The target was a rhodanese domain-containing protein from Propionigenium maris.

Target sequence: MELTKYSDIIEKQEDKFDVEKEEALRLITDPNVVVLDVRTPEEIAEVPSLVEDPLNINYYDEDFESKIEELNREGEYLVVCRSGNRSMRTCFMMEAKGFKKLYNLKDGMDGCNA

Starting nanobody, numbered sequentially along the chain: QVQLQESGGGLVQAGGSLRLSCAASGRISGINTMGWFRQAPGKEREFVTAISVINGSTNYADSVKGRFTISRDNAKNTAYLQMNSLKPEDTAVYYCAGSYFALTSREERYKYWGQGTQVTVSS

Predicted structure:
Amino acid sequence: MELTKYSDIIEKQEDKFDVEKEEALRLITDPNVVVLDVRTPEEIAEVPSLVEDPLNINYYDEDFESKIEELNREGEYLVVCRSGNRSMRTCFMMEAKGFKKLYNLKDGMDGCNA
Amino acid sequence: QVQLQESGGGLVQAGGSLRLSCAASGRISGINTMGWFRQAPGKEREFVTAISVINGSTNYADSVKGRFTISRDNAKNTAYLQMNSLKPEDTAVYYCAGSYFALTSREERYKYWGQGTQVTVSS
């Protein structure tokens, strides 16, 4: 039995939810998709989200996880942050809690505005 | 991105009834809760009632329990507030509100708000 390298497993898992900018822009035209922006309010004020009025839950808030748990698990979420890392971690946490329709904006708002 | 439109307000005698409607449109698929708040002249806006659009659970302020009933028609994305045994102290602007969060009376959890509909109860 041959074990896969830990780094290979982690790398495949990390991109599980990733969508590129072009697909994210298509997704936000679907009225069923909720943009979940996990940046701080200050970050959103500096660089606006993909939509004018995102659902903002600050990743660094003490009650971040409990706020996520109160969301509709049947909803469809495009999760965004600055670089794609916080949003990727959020997608994995949401999947573990039974959320089913999850997308991560690869490279975050930084990549989207480049 | 979510629009809420109330209707059904008006003038009614004490002891009478009114039915308010709140139609939701736009990007509503993630909405978990629809609620009603009210604001009387010179007072802060207060929670009246809410319903989960997922499982139909409800919550009522003590002042309206037994007199008001909230219901929903998910096919029409509409919440209804049946107000019976109306009293002069029920006079207020009634606001429909929408939340991504589970059933709650906390005003700060509601992201979307209608423009309000006036309910006036005369003695």

All structures and binding effects described here were computed, and none was measured in an experiment.

The first variant replaced G with R at position 30 in CDR1, where the glycine only grazed target V34 and N72. The replacement was predicted to be very harmful to binding. No reliable pose emerged, perhaps because a long side chain could not fit where there had been none.

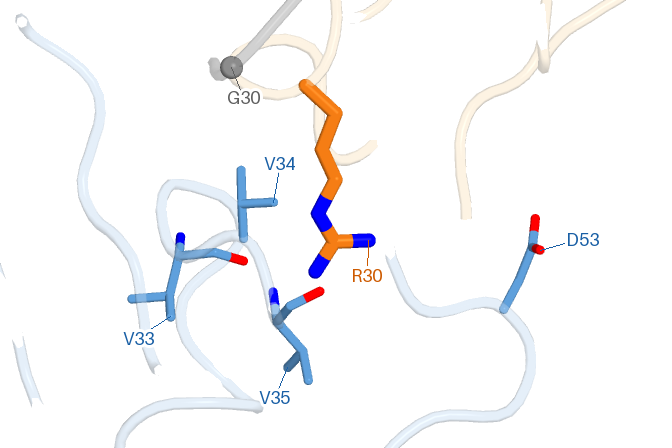
G to R at position 30, laid onto the earlier pose near target V33, V34, V35 and D53, with the old residue gray, the new one orange and the target blue. Throughout, dashed lines are the polar contacts of just the one model drawn; only those that persist from model to model count as bonds in the text.

Y to W at position 100 in CDR3 replaced a ring that rested against target V34 and L55. The modelled complex bound far less tightly than the template, the best design so far. Its pose was uncertain, suggesting that this hydrophobic patch could not accommodate the larger double ring.

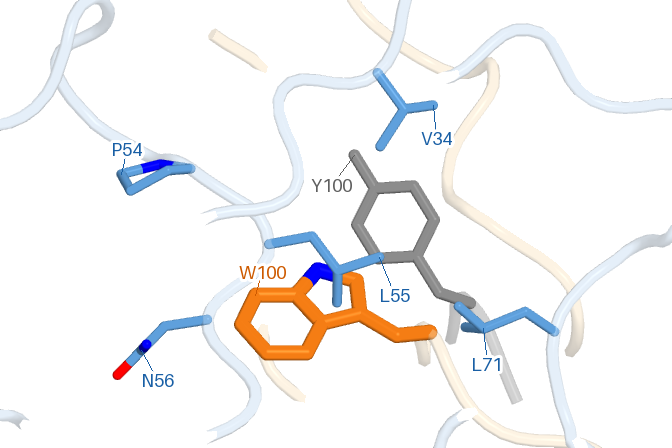
Y to W at position 100, with target V34, L55 and L71.

A to L at position 102 altered a CDR3 residue that lay against target E70 and shared a backbone hydrogen bond with it. This variant was expected to bind much more weakly than the template. It had no dependable pose, and a branched, nonpolar side chain probably suited the polar backbone there poorly.

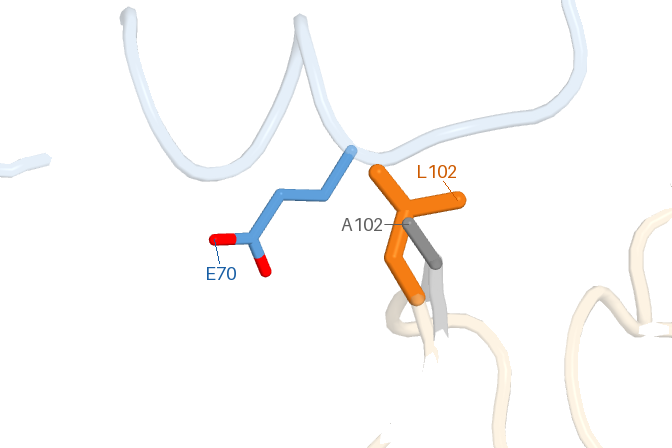
A to L at position 102, with target E70.

The next variant combined Y to Q at position 100 with F to S at position 101. The tyrosine had covered target V34 and L55, and the phenylalanine had nestled among I57, K67, E70 and L71. Together the replacements were computed to be very damaging. The binder could not be placed with confidence, plausibly because both rings were gone, though their effects could not be separated.

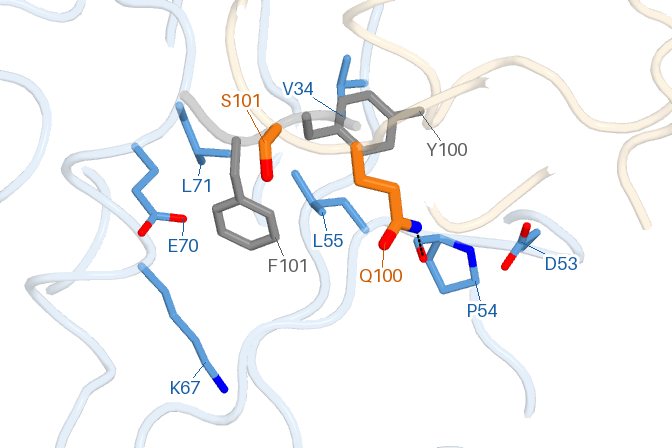
Y to Q at position 100 and F to S at position 101, with target V34, L55, K67, E70 and L71.

K to Y at position 111 in CDR3 removed a lysine that lay against target D53, formed a salt bridge with it and hydrogen-bonded to the P54 backbone. The predicted complex was far weaker than the template's. No clear pose remained, and a rigid, neutral ring was presumably a poor substitute for a flexible amine beside this acidic loop.

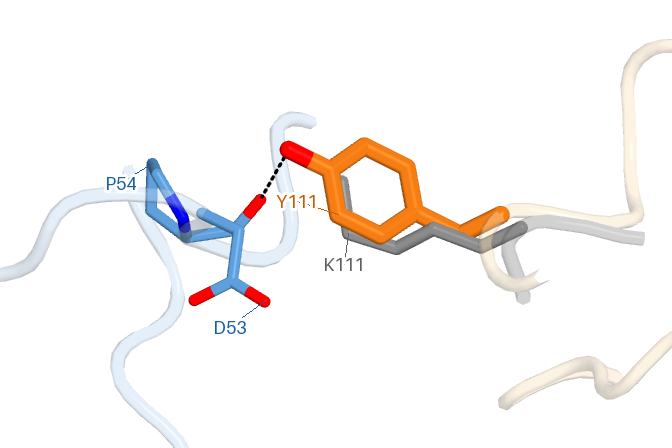
K to Y at position 111, with target D53 and P54.

Y to Q at position 100 was then tried separately, again removing the ring from target V34 and L55. Taken alone, it was expected to bind far less tightly than the template. The pose was again unresolved, so this replacement was sufficient for a large loss, probably because an amide covered those nonpolar side chains poorly.

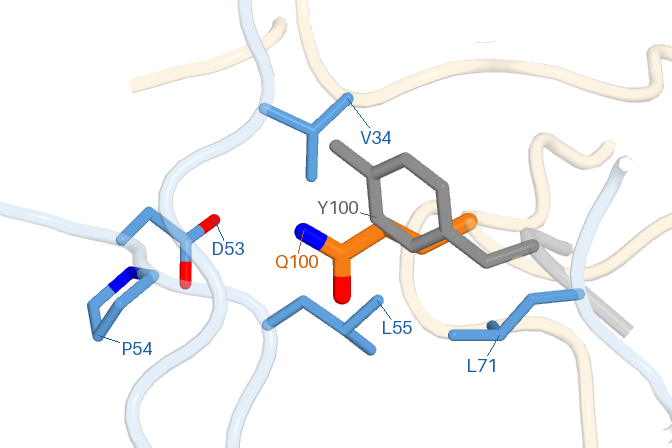
Y to Q at position 100, with target V34, L55 and L71.

S to G at position 29 in CDR1 removed a serine that touched target N32 and hydrogen-bonded to its backbone. The replacement was predicted to benefit binding, and the variant became the template. The glycine only brushed target P31, N32 and V34, while binder R109 came near the like-charged target K67. These contacts did not explain the gain, though glycine may have let the loop settle more comfortably.

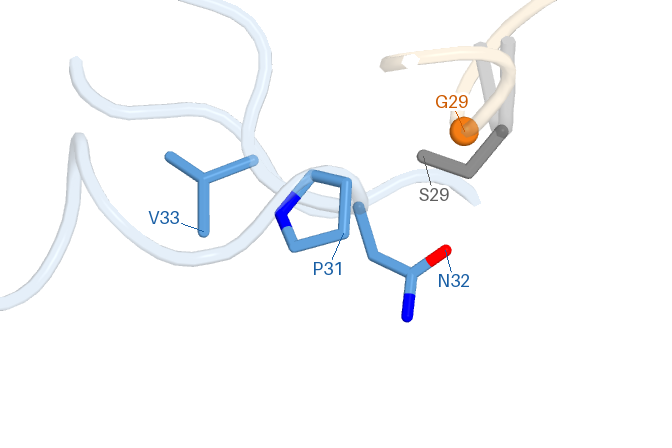
S to G at position 29, with target P31, N32 and V33.

Y to N at position 100 put a short amide in place of the ring against target V34 and L55. The modelled complex bound much less tightly than the template. No trustworthy pose was found. With W and Q, this suggested that the site needed both a nonpolar surface and a particular size.

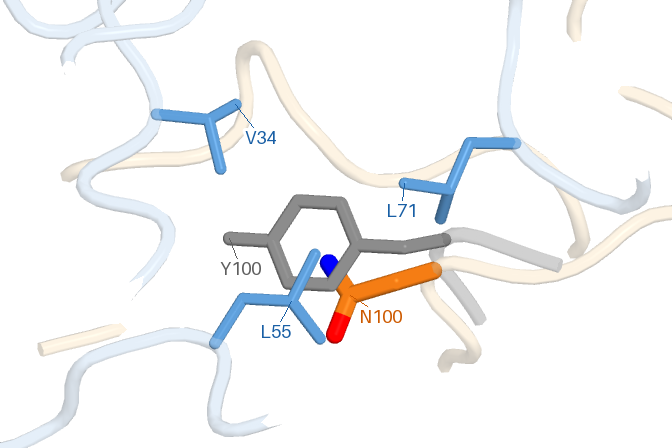
Y to N at position 100, with target V34, L55 and L71.

K to R at position 111 exchanged the lysine that engaged target D53 and P54 for another basic residue. This variant was expected to bind less tightly than the template. Arginine kept the salt bridge and the backbone hydrogen bond, and binder Y112 gained a hydrogen bond to D53, but the lysine's close packing against D53 was lost. Shape therefore seemed to matter beyond charge.

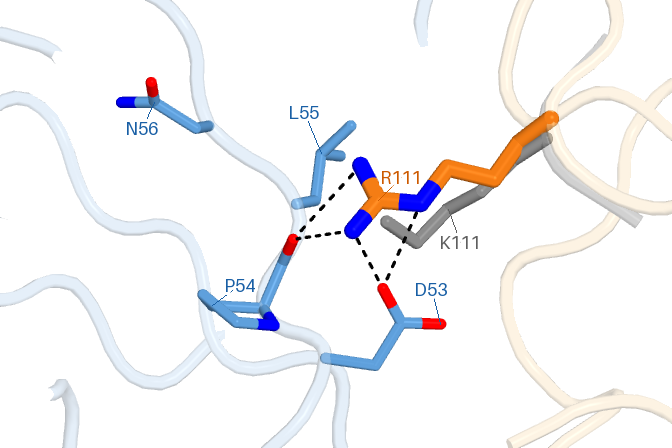
K to R at position 111, with target D53, P54 and L55.

K to Q at position 111 made the same partner of target D53 and P54 neutral. The computed effect on binding was harmful. Glutamine leaned against target L55 instead and made neither of the lysine's polar bonds. Binder Y112 gained contact with D53 and a hydrogen bond to its backbone, but apparently could not compensate.

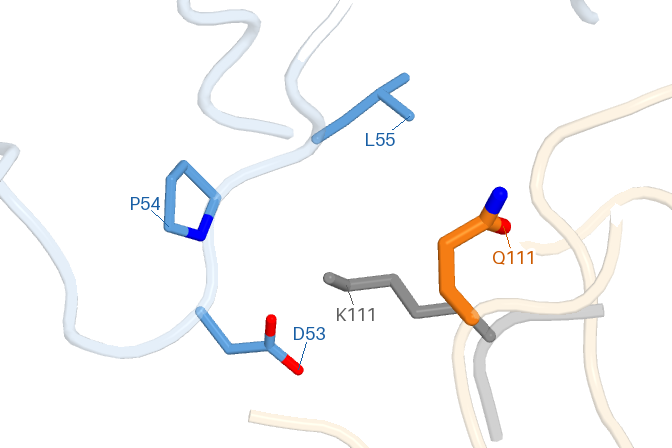
K to Q at position 111, with target D53, P54 and L55.

Another variant paired I to T at position 54 in CDR2 with F to Y at position 101. The isoleucine had touched target N72, and the phenylalanine I57, K67, E70 and L71. The complex was predicted to bind more tightly than the template, and both replacements were carried forward. Each new residue kept the same partners. Added hydroxyl groups may have suited these partly polar surroundings, but neither replacement could be credited individually.

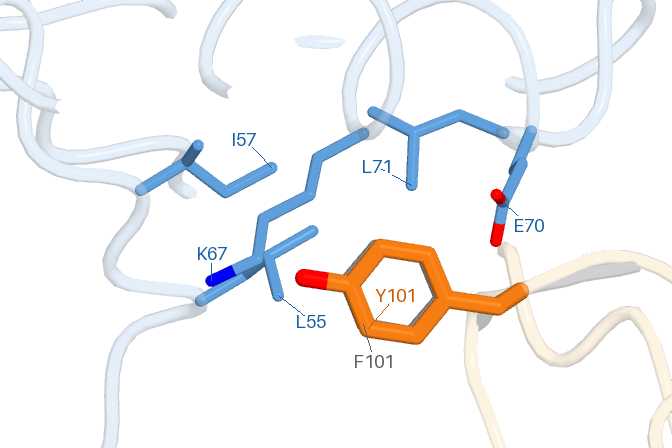
F to Y at position 101, with target I57, K67, E70 and L71.

A to N at position 102 returned to the alanine whose backbone bonded to target E70. This variant was expected to bind more tightly than the template, and took its place. Asparagine kept the existing contacts and added hydrogen bonds to the backbone of target E70, L71 and N72. Binder Y112 gained packing against target D53, while binder N32 lost its bond to the E70 backbone and binder T54 left N72. Since similarly sized leucine had fared poorly, the amide's hydrogen bonding was the likely advantage.

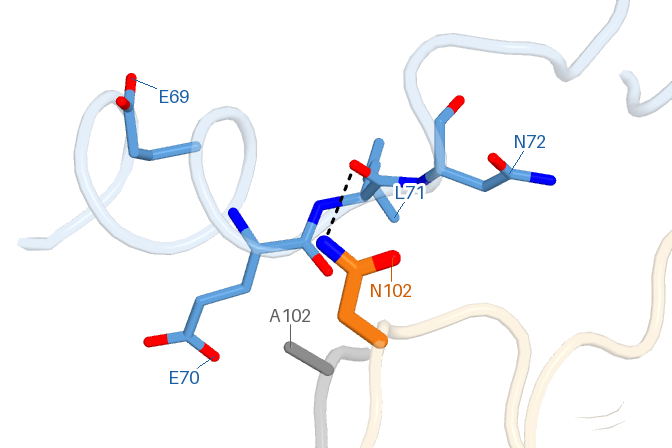
A to N at position 102, with target E70, L71 and N72.

Y to F at position 112 removed the hydroxyl from a CDR3 tyrosine that lay against target D53 and hydrogen-bonded to it. The replacement was modelled as beneficial and entered the template. The ring stayed against D53, although binder K111 lost its salt bridge. Backbone bonding appeared between binder G30 and target P31, binder Y100 bonded to the D53 backbone, and binder Y101 reached target L55. Losing the hydroxyl may have allowed a better overall seating.

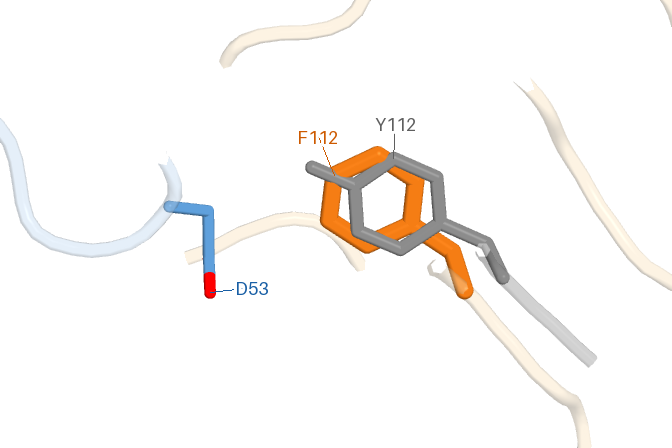
Y to F at position 112, with target D53.

F to S at position 112 took away the ring resting on target D53. The predicted complex was far weaker than the template's. Serine made no lasting contact, binder Y100 lost its bond to the D53 backbone, and binder N102 no longer lay against target L71. The ring probably helped to brace the rest of CDR3.

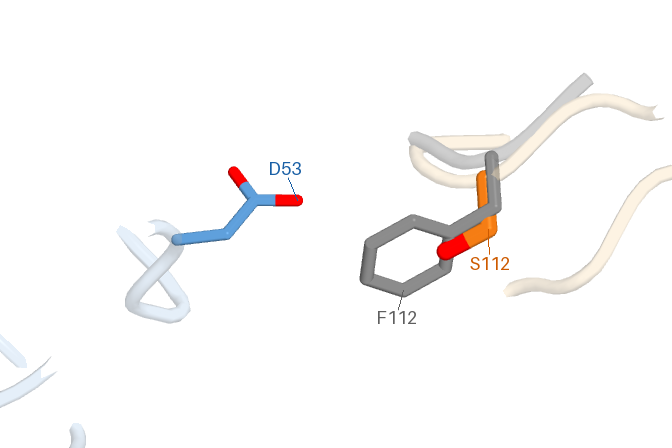
F to S at position 112, with target D53.

N to Y at position 32 in CDR1 enlarged a residue that touched target N72. This variant was expected to bind about as tightly as the template, which was retained. Tyrosine kept that contact, binder N102 traded its hydrogen bond to the N72 backbone for packing, and binder G30 lost its bond to target P31. The extra bulk seemed tolerated without any net benefit.

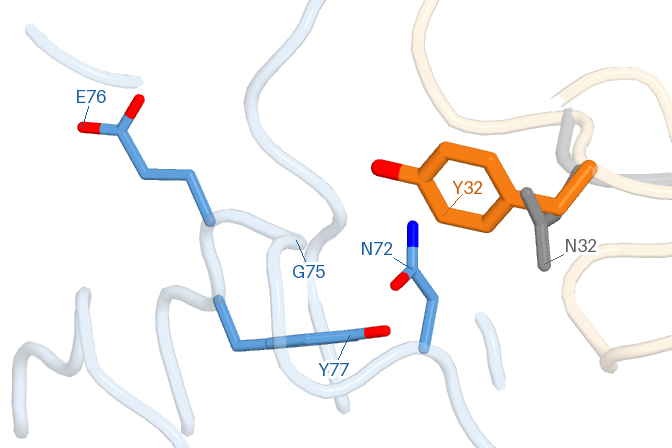
N to Y at position 32, with target N72, E76 and Y77.

I to F at position 28 in CDR1 was combined with F to L at position 112. The isoleucine had only skimmed target P31, while the phenylalanine rested on D53. The pair was predicted to be very harmful. The pose shifted, leaving binder F28 just reaching target N32 and binder L112 without a stable partner. Binder G30, Y100 and N102 lost hydrogen bonds to target P31, D53 and E70, respectively. New polar contacts from binder I31, N32 and K111 apparently did not compensate. Losing the ring at 112 was a plausible cause, given the serine result, but the replacement at 28 may have contributed.

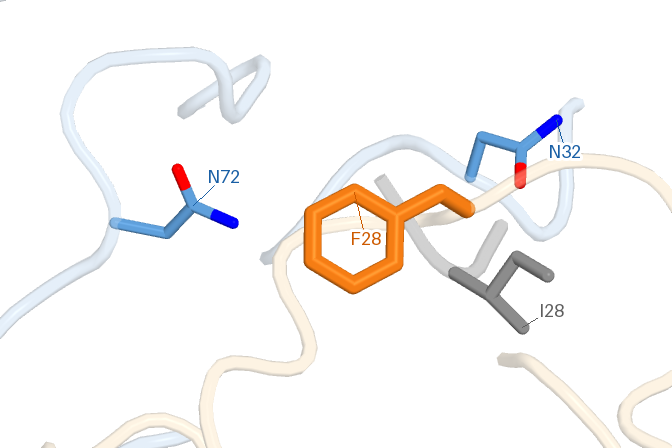
I to F at position 28, with the old binder laid onto the new pose near target N32 and N72.

The best design carried G29, T54, Y101, N102 and F112. It had a confidently modelled interface and was predicted to bind far better than the starting nanobody.

Final sequence: QVQLQESGGGLVQAGGSLRLSCAASGRIGGINTMGWFRQAPGKEREFVTAISVTNGSTNYADSVKGRFTISRDNAKNTAYLQMNSLKPEDTAVYYCAGSYYNLTSREERYKFWGQGTQVTVSS

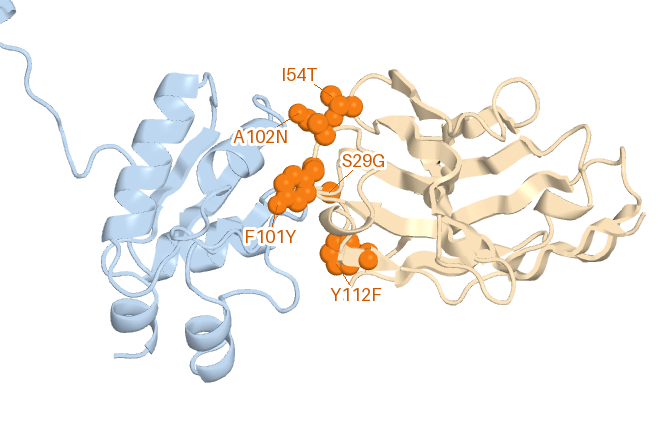
The final complex, with the target pale blue, the binder pale orange and side chains that differ from the start as orange spheres.

The predictions favored an interface carried mainly by CDR3. Binder position 100 needed tyrosine over target V34 and L55, and position 101 suited an aromatic ring among L55, I57, K67, E70 and L71. Position 102 did best with an amide bonding to the target backbone from E70 to N72. Beside target D53, lysine was preferred at 111, although its salt bridge proved dispensable, and phenylalanine at 112. Binder R106 and R109 formed salt bridges with target E70, and binder R27 bonded to the backbone of target I28, D30 and V33, but these arginines were never varied. In CDR1, glycines at 29 and 30 allowed backbone bonding to target P31. The predictions argued against bulk at 30, W or an amide at 100, a large nonpolar side chain at 102, R, Q or Y at 111, and loss of the ring at 112.